# Designing a nanobody against a STAS domain-containing protein

The target is a STAS domain-containing protein, possibly just one domain of it. The binding site spans a helical face, neighboring strands and nearby loops.

Target sequence: MSQQSEILHLHGPLTIKTITNVRDIVQVYLQEAASRNHALIIDIDSGEEIDLTLPQLLLSARQTAARAGVAVTLSKPADGNFLIVLQRAGLLGGDRQEDSFWLEGKAA

Starting nanobody: EVKLVESGGGLVQPGGSLRLSCAASGSTISDYNMGWYRQTPGKQRDLVADIYRLGPTIYGDSVKGRFTISRDNTKNTVYLQMNSLKPEDTAVYYCYGYRSPSDHYWGQGTQVTVSS

The predicted pose of the binder on its target:
């Protein structure tokens, strides 16, 4: 059987100005995924304005998801502005093989 | 394949109101995140409002408190109520629907002009 997933597309500015709304949306989708025993796939529009609040939110969301038994993946490897932010934050260091979350994707 | 057709644009005086409609055909919008973007010549499209499948809404800073997005899945239609319109709201407004990276659509756009 194919894997069942909730798909959340995040677009528009993903910055300090909007991140509280983005967090609330992610929380709603995590709750739905948990209730249905679905995975959550997050699709990020890497052409939008992105700052460090997005990686921080996603790290927090992964912790919440793990406690709820929800697998969280990105729809594609980080690219564009998202990749740039991850590089500047030091989240793509060569010795961090255990955190493949940013550079692996799962096509929806 | 989903087709999105906007309507309700036009010329309005500052302080006026318009209601845009986005009628969908080809598939139901109940599984889609829907939204409105706007574009002025020579600029990138700006987010106006999103309404997510599960209910949450987001508004661009410049329209918050003045615009309201809603959806009626039984009519397969998304609406944008625009109140207290300003000249700065002049743009082409596009309806947008997204379900997955391979399943998303844009409308053709409707012109909104706010001028005295």
């Amino acid at each position: 059987m194919s894997q069942q997933s909730e798909i959340l597309h995040l677009h528009g500015p993903l910055t300090i100005k909007t991140i509280t709304n983005v967090r609330d949306i992610v929380q709603v989708y995590l709750q739905e995924a948990a209730s249905r025993n679905h995975a959550l796939i997050i699709d990020i529009d890497s052409g939008e304005e992105i700052d460090l609040t997005l990686p921080q939110l996603l790290l927090s969301a992964r912790q919440t998801a793990a406690r709820a038994g929800v697998a969280v993946t990105l729809s594609k490897p980080a690219d564009g502005n998202f990749l740039i932010v991850l590089q500047r934050a030091g989240l793509l260091g060569g010795d961090r093989q255990e955190d493949s979350f940013w550079l692996e994707g799962k096509a929806a | 394949e989903v087709k999105l057709v906007e309507s309700g644009g036009g010329l309005v005086q500052p302080g006026g109101s318009l209601r845009l409609s986005c009628a969908a055909s080809g598939s139901t919008i109940s599984d889609y995140n829907m939204g409105w973007y706007r574009q002025t010549p020579g600029k990138q499209r700006d987010l106006v409002a999103d309404i997510y499948r599960l209910g949450p809404t987001i508004y661009g800073d410049s329209v918050k408190g003045r615009f309201t997005i809603s959806r009626d899945n039984t009519k397969n239609t998304v609406y944008l109520q625009m109140n207290s319109l300003k000249p700065e709201d002049t743009a082409v407004y596009y309806c947008y629907g997204y379900r997955s990276p391979s399943d998303h659509y844009w409308g053709q756009g409707t012109q909104v002009t706010v001028s005295s």

Numbering is sequential along each chain, rather than by an antibody scheme. All structures and binding effects here are computed, not measured. Every mutation is in the nanobody, and each design is compared with the working design, the best so far.

## Y52N/S100W

What does changing CDR2 and CDR3 together do? Predicted affinity falls. Tyr52 originally packs against target Leu8, Ile25 and Tyr29 and hydrogen-bonds to the His9 backbone, while Ser100 grazes target Ile7 and Ala108. The variant has no reliable pose, and neither mutation can be singled out.

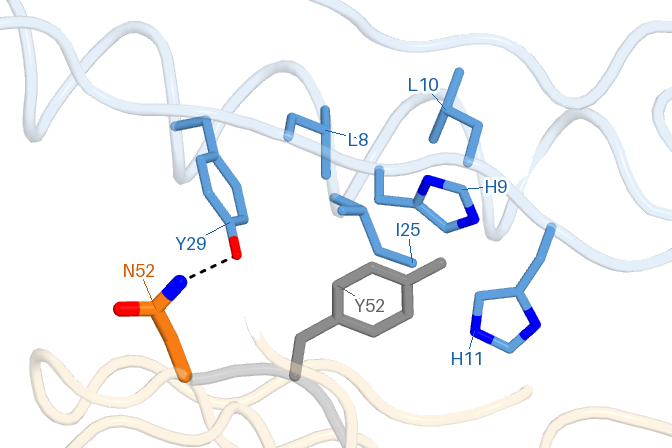
Y52N near target Leu8, His9, Ile25 and Tyr29, with the old side chain gray, the new orange and target residues blue. Here and below, any dashes link polar atoms that lie close in one sampled model; the text counts only contacts that most of the models share.

## Y52L

Can leucine replace Tyr52? This design is a poorer predicted binder. Its placement is uncertain, but leucine lacks both the ring and the hydroxyl, so hydrophobicity alone seems insufficient.

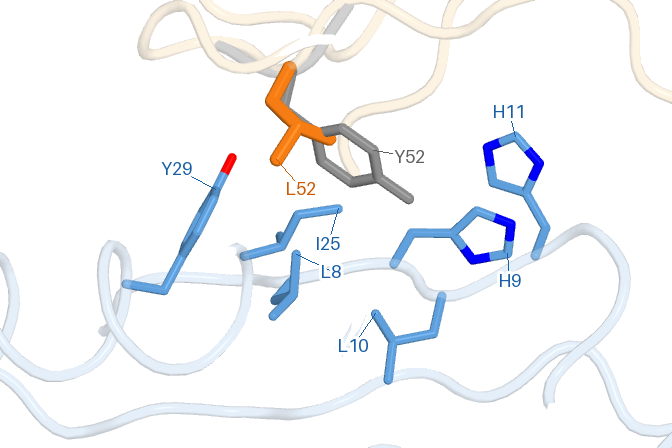
Y52L laid onto the earlier pose, near target Leu8, His9, Ile25 and Tyr29.

## R99S/S100N

How do two polar substitutions in CDR3 fare? Predicted affinity is essentially unchanged. Position 99 still only brushes target Ile7, and Asn100 now packs against it without a net benefit.

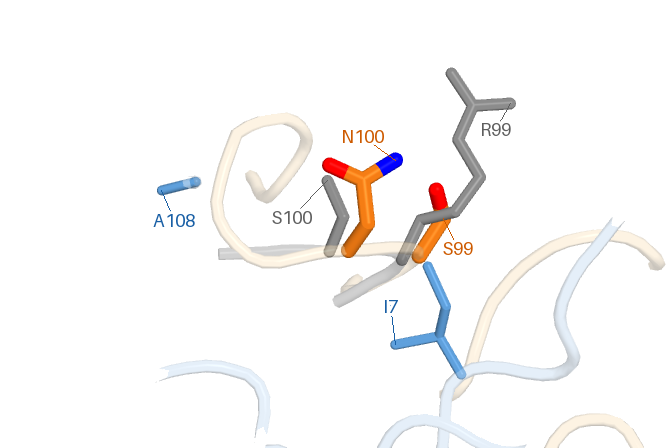
R99S/S100N beside target Ile7 and Ala108.

## T57I/S100T

What about two beta-branched replacements? Predicted affinity rises sharply, and this becomes the working design. Thr100 packs against target Ile7, which serine only grazed, perhaps thanks to its extra methyl group. CDR2 position 57 has no lasting target contact before or after, but either mutation could contribute.

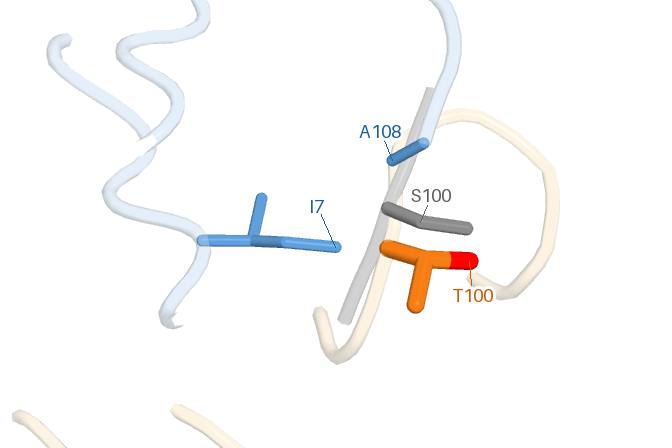
S100T beside target Ile7 and Ala108.

## P101R

Does arginine suit CDR3 position 101? The result is a much poorer predicted binder. Proline packs against target Asp43, whereas arginine lies near Lys76 and may be repelled. The nanobody's Tyr98 trades its hydrogen bond to Asp43 for one to His11, and the Asn33 bond to Tyr29 and Thr100 packing on Ile7 disappear.

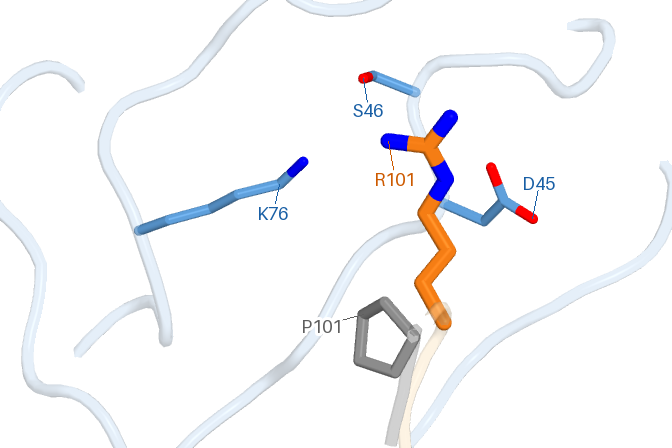
P101R near target Asp45, Ser46 and Lys76, with the old binder laid onto the new pose.

## Y52F

What happens if Tyr52 loses only its hydroxyl? Predicted affinity drops steeply. No dependable pose emerges, but the hydrogen bond to the target's His9 backbone probably matters, since phenylalanine cannot make it.

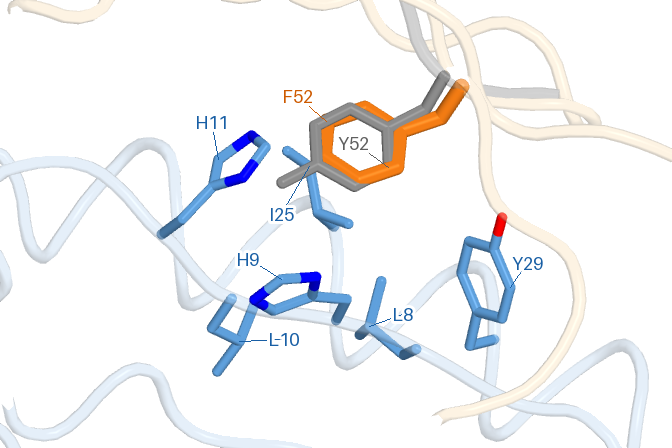
Y52F near target Leu8, His9, Ile25 and Tyr29.

## N33D

How does a negative charge in CDR1 fare? It gives a much better predicted binder, and the mutation joins the working design. Like asparagine, Asp33 hydrogen-bonds to target Tyr29, and the nanobody's Tyr98 gains packing on Ile7. A carboxylate may accept the tyrosine's hydrogen bond more strongly than an amide of similar size.

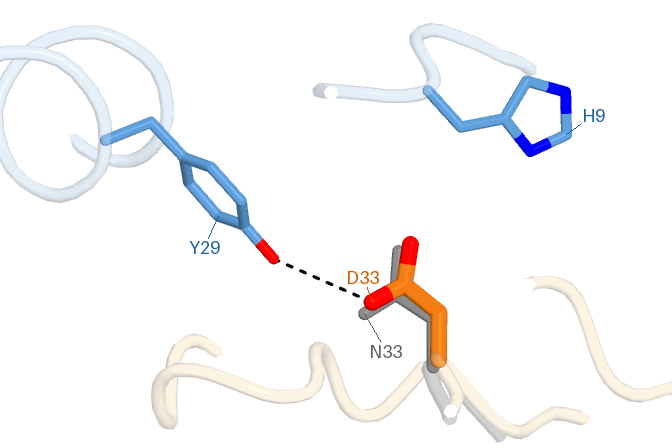
N33D beside target His9 and Tyr29.

## Y98G

What follows from removing this CDR3 side chain? Predicted affinity plunges. Tyr98 lies against target Ile7, His9 and Asp43 and hydrogen-bonds to Asp43. Glycine keeps none of these contacts.

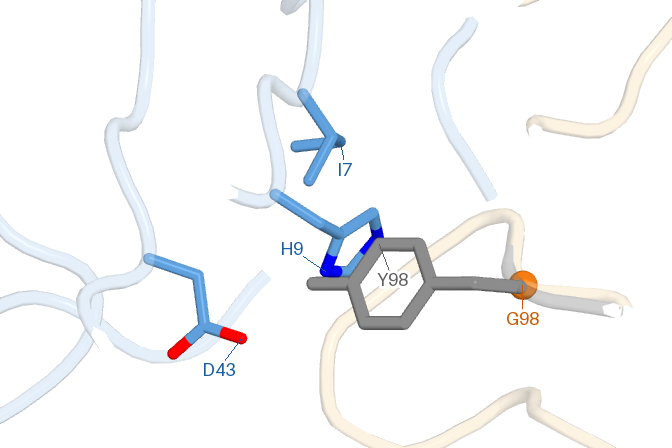
Y98G beside target Ile7, His9 and Asp43.

## P101N

Can a neutral polar residue replace Pro101? This is a far poorer predicted binder. Proline now rests on target Asp43 and Ala108, but asparagine only skims Asp43. Although Tyr52 gains a bond to the target's His11 backbone, the nanobody loses Tyr37 packing and the Asp50 bond at His11, plus Tyr98 packing on Ile7. Proline's rigidity may hold the loop in position.

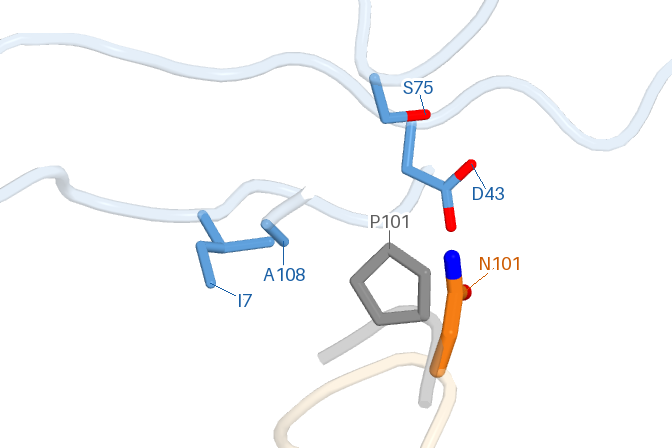
P101N near target Ile7, Asp43, Ser75 and Ala108.

## D33N/I58T

What if Asn33 returns alongside a threonine in CDR2? Predicted affinity falls sharply. The bond to target Tyr29 survives, but Thr58 only grazes Ile25, where isoleucine packed against Asn21 and Ile25. Tyr98 also loses packing on target Ile7 and Asp43. Undoing N33D could account for much of this, leaving the cost of I58T unclear.

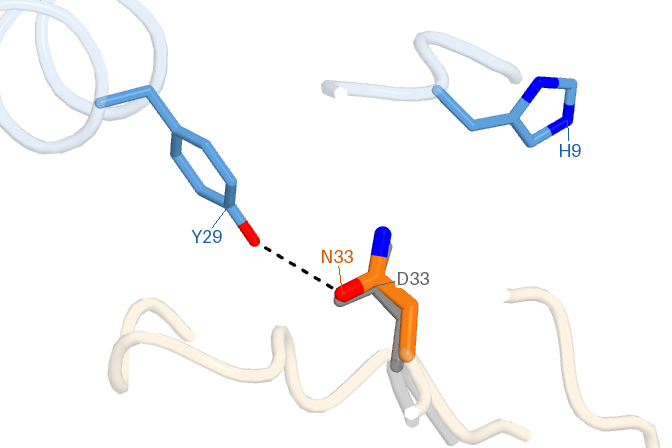
D33N beside target His9 and Tyr29.

## L54R/Y98H

How do arginine in CDR2 and histidine in CDR3 perform? The pair makes a much poorer predicted binder. Leu54 covers target Val28, Tyr29 and Glu32. Arg54 keeps only Tyr29, takes over the Glu6 salt bridge from the nanobody's Arg53, and approaches the like-charged target Arg36. His98 retains target His9 and bonds to His11, but leaves Ile7 and Asp43. Either mutation could be responsible.

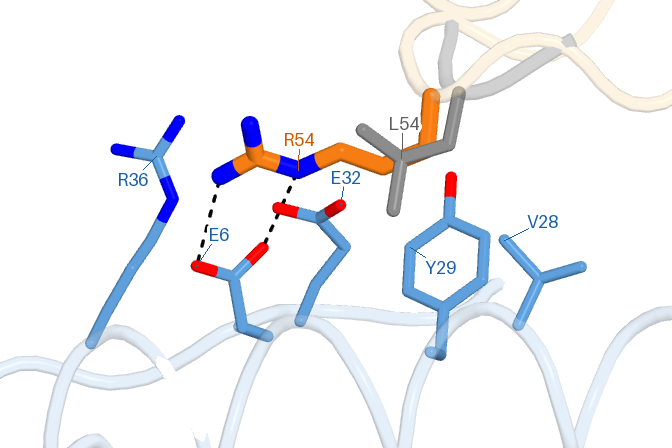
L54R near target Glu6, Val28, Tyr29, Glu32 and Arg36.

## D33E/P101A

What do a longer acid and a small nonpolar residue bring? Predicted affinity declines steeply. Glu33 bonds to target His11 instead of Tyr29, Ala101 scarcely reaches Asp43, and Tyr98 loses its packing on Ile7. The nanobody's Arg53 gains a backbone hydrogen bond to Tyr29. The two mutations' effects cannot be separated.

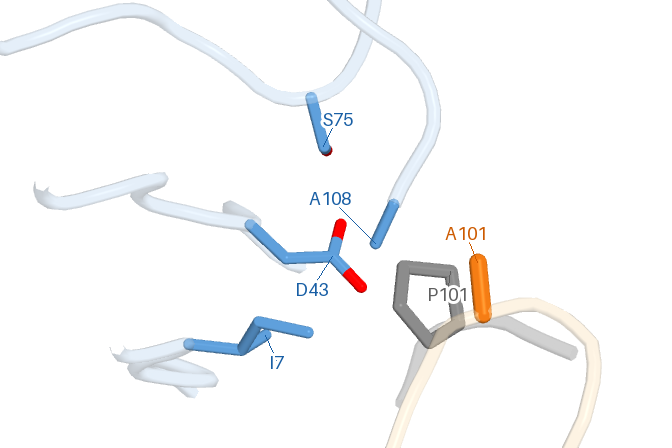
P101A near target Ile7, Asp43, Ser75 and Ala108.

## Y98H

How does histidine at 98 do alone? It yields a far poorer predicted binder. The smaller ring keeps target His9 but loses Ile7 and Asp43, suggesting that tyrosine's reach and hydroxyl matter. New contacts from Arg53 to target Tyr29 and Pro101 to Ser75 do not compensate.

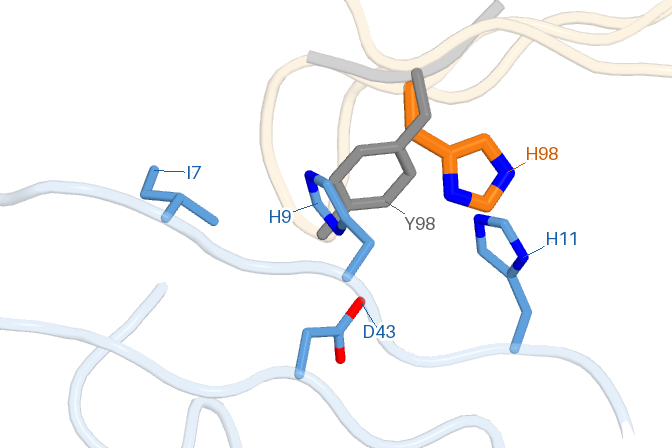
Y98H near target Ile7, His9, His11 and Asp43.

## P101K

Does lysine fit at 101? Predicted affinity falls a long way. Lysine leaves target Asp43 and Ala108 and just brushes Lys76. As with asparagine, Tyr52 gains contact with target His11 while Tyr37, Asp50 and Tyr98 lose contacts, which points to the missing proline more than to charge.

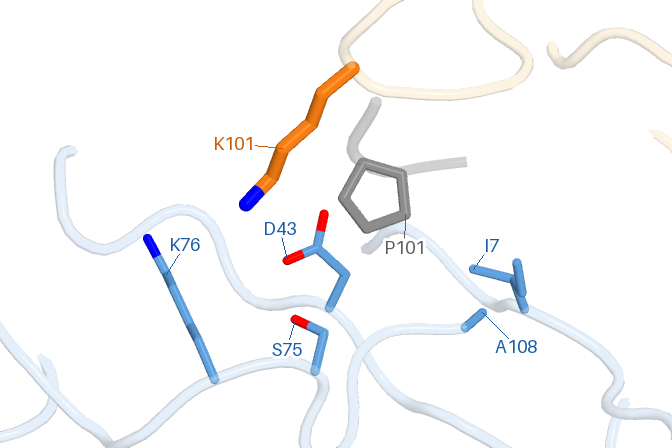
P101K near target Ile7, Asp43, Ser75, Lys76 and Ala108.

## Y98L/P101D

What about leucine and aspartate in CDR3? This design is a much poorer predicted binder. Leu98 retains only target His9, and Asp101 makes no stable contact. Tyr52 gains packing on target His11, but Tyr37 lets go of it, and the Asp33 bond to Tyr29 breaks. Both mutations may contribute.

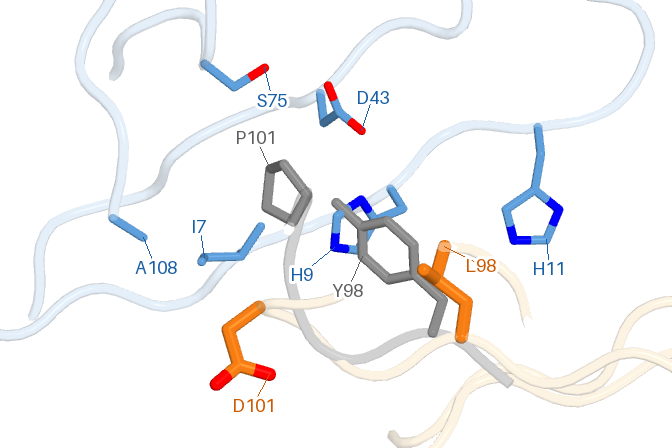
Y98L/P101D near target Ile7, His9, His11, Asp43, Ser75 and Ala108.

## D33N/Y96N

How do asparagines at 33 and 96 fare? Predicted affinity falls. Asn33 keeps the bond to target Tyr29, but Asn96 in CDR3 loses tyrosine's packing and hydrogen bond at His11. The nanobody's Leu47 and Ile58 now pack on His11 while Tyr37 stops, and Ile58 leaves Asn21 and Ile25. Because N33D is also undone, the importance of Tyr96 remains unresolved.

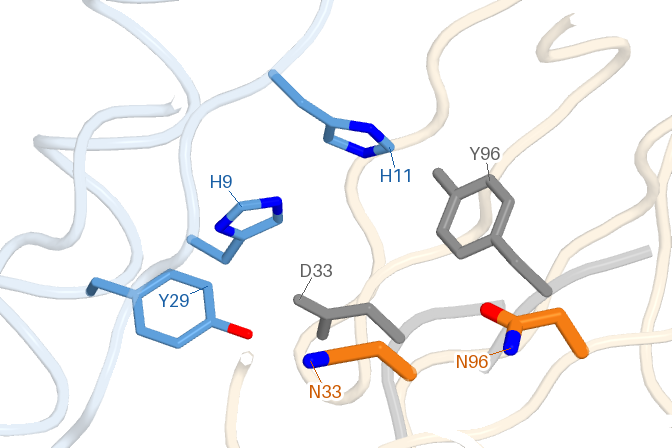
D33N/Y96N near target His9, His11 and Tyr29.

## D33W/I58L

What happens with a large ring at 33 and leucine at 58? A far poorer predicted binder results, with no trustworthy pose. Tryptophan might crowd the spot where aspartate bonds to target Tyr29, or leucine might fit Asn21 and Ile25 less well.

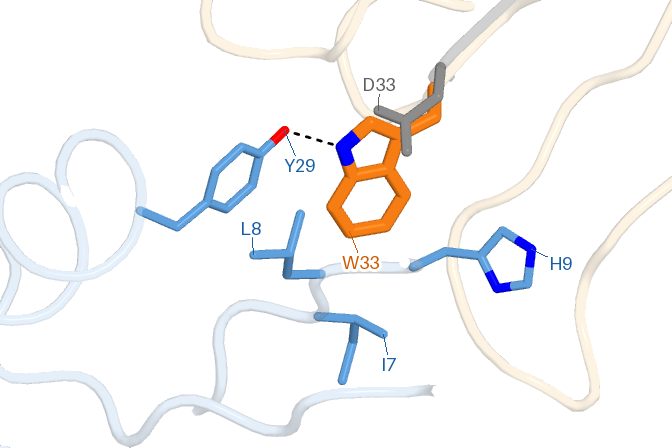
D33W near target Ile7, Leu8, His9 and Tyr29.

## T100V

Can valine stand in for the similarly shaped threonine? Predicted affinity drops sharply. Valine keeps the packing on target Ile7 and adds Ala108, so the contacts do not explain the loss. Threonine's hydroxyl may help through solvation or loop shape.

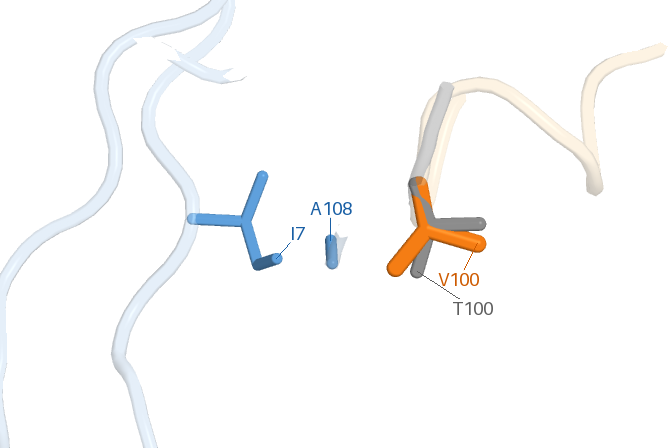
T100V beside target Ile7 and Ala108.

## The final design

The best design carries N33D/T57I/S100T. It is a much better predicted binder than the start, and its interface is modelled with confidence.

Final nanobody: EVKLVESGGGLVQPGGSLRLSCAASGSTISDYDMGWYRQTPGKQRDLVADIYRLGPIIYGDSVKGRFTISRDNTKNTVYLQMNSLKPEDTAVYYCYGYRTPSDHYWGQGTQVTVSS

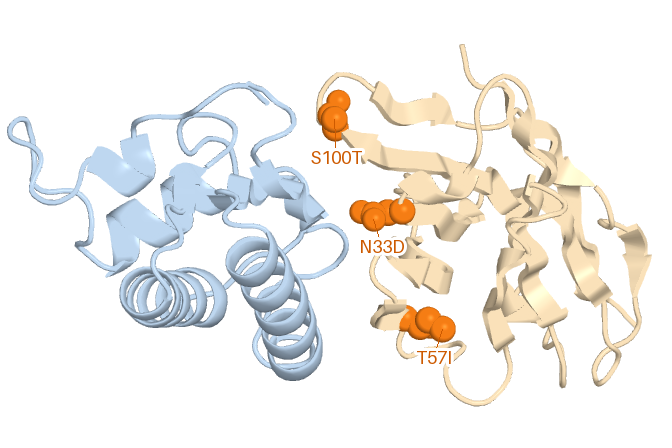
The final complex, with the target pale blue, the nanobody pale orange and the mutated side chains as orange spheres.

## What this target wants

The predictions favor tyrosine at nanobody position 52, packing among target Leu8, Ile25 and Tyr29 and bonding to the His9 backbone. They favor another at 98, spanning target Ile7, His9 and Asp43. Position 33 does best with a short acid facing target Tyr29, position 100 with threonine against Ile7, and position 101 with proline against Asp43 and Ala108.

The supporting residues are never tested individually. Leu54, Pro56 and Ile58 cover the target's helical face, Arg53 pairs with Glu6, and Tyr37, Asp50 and Tyr96 hydrogen-bond to His11. Ile57 is retained without a steady contact.

The predictions argue against shrinking either Tyr52 or Tyr98, removing the hydroxyl at 52 or 100, returning to an amide at 33, or replacing Pro101, including with a positive residue near target Lys76.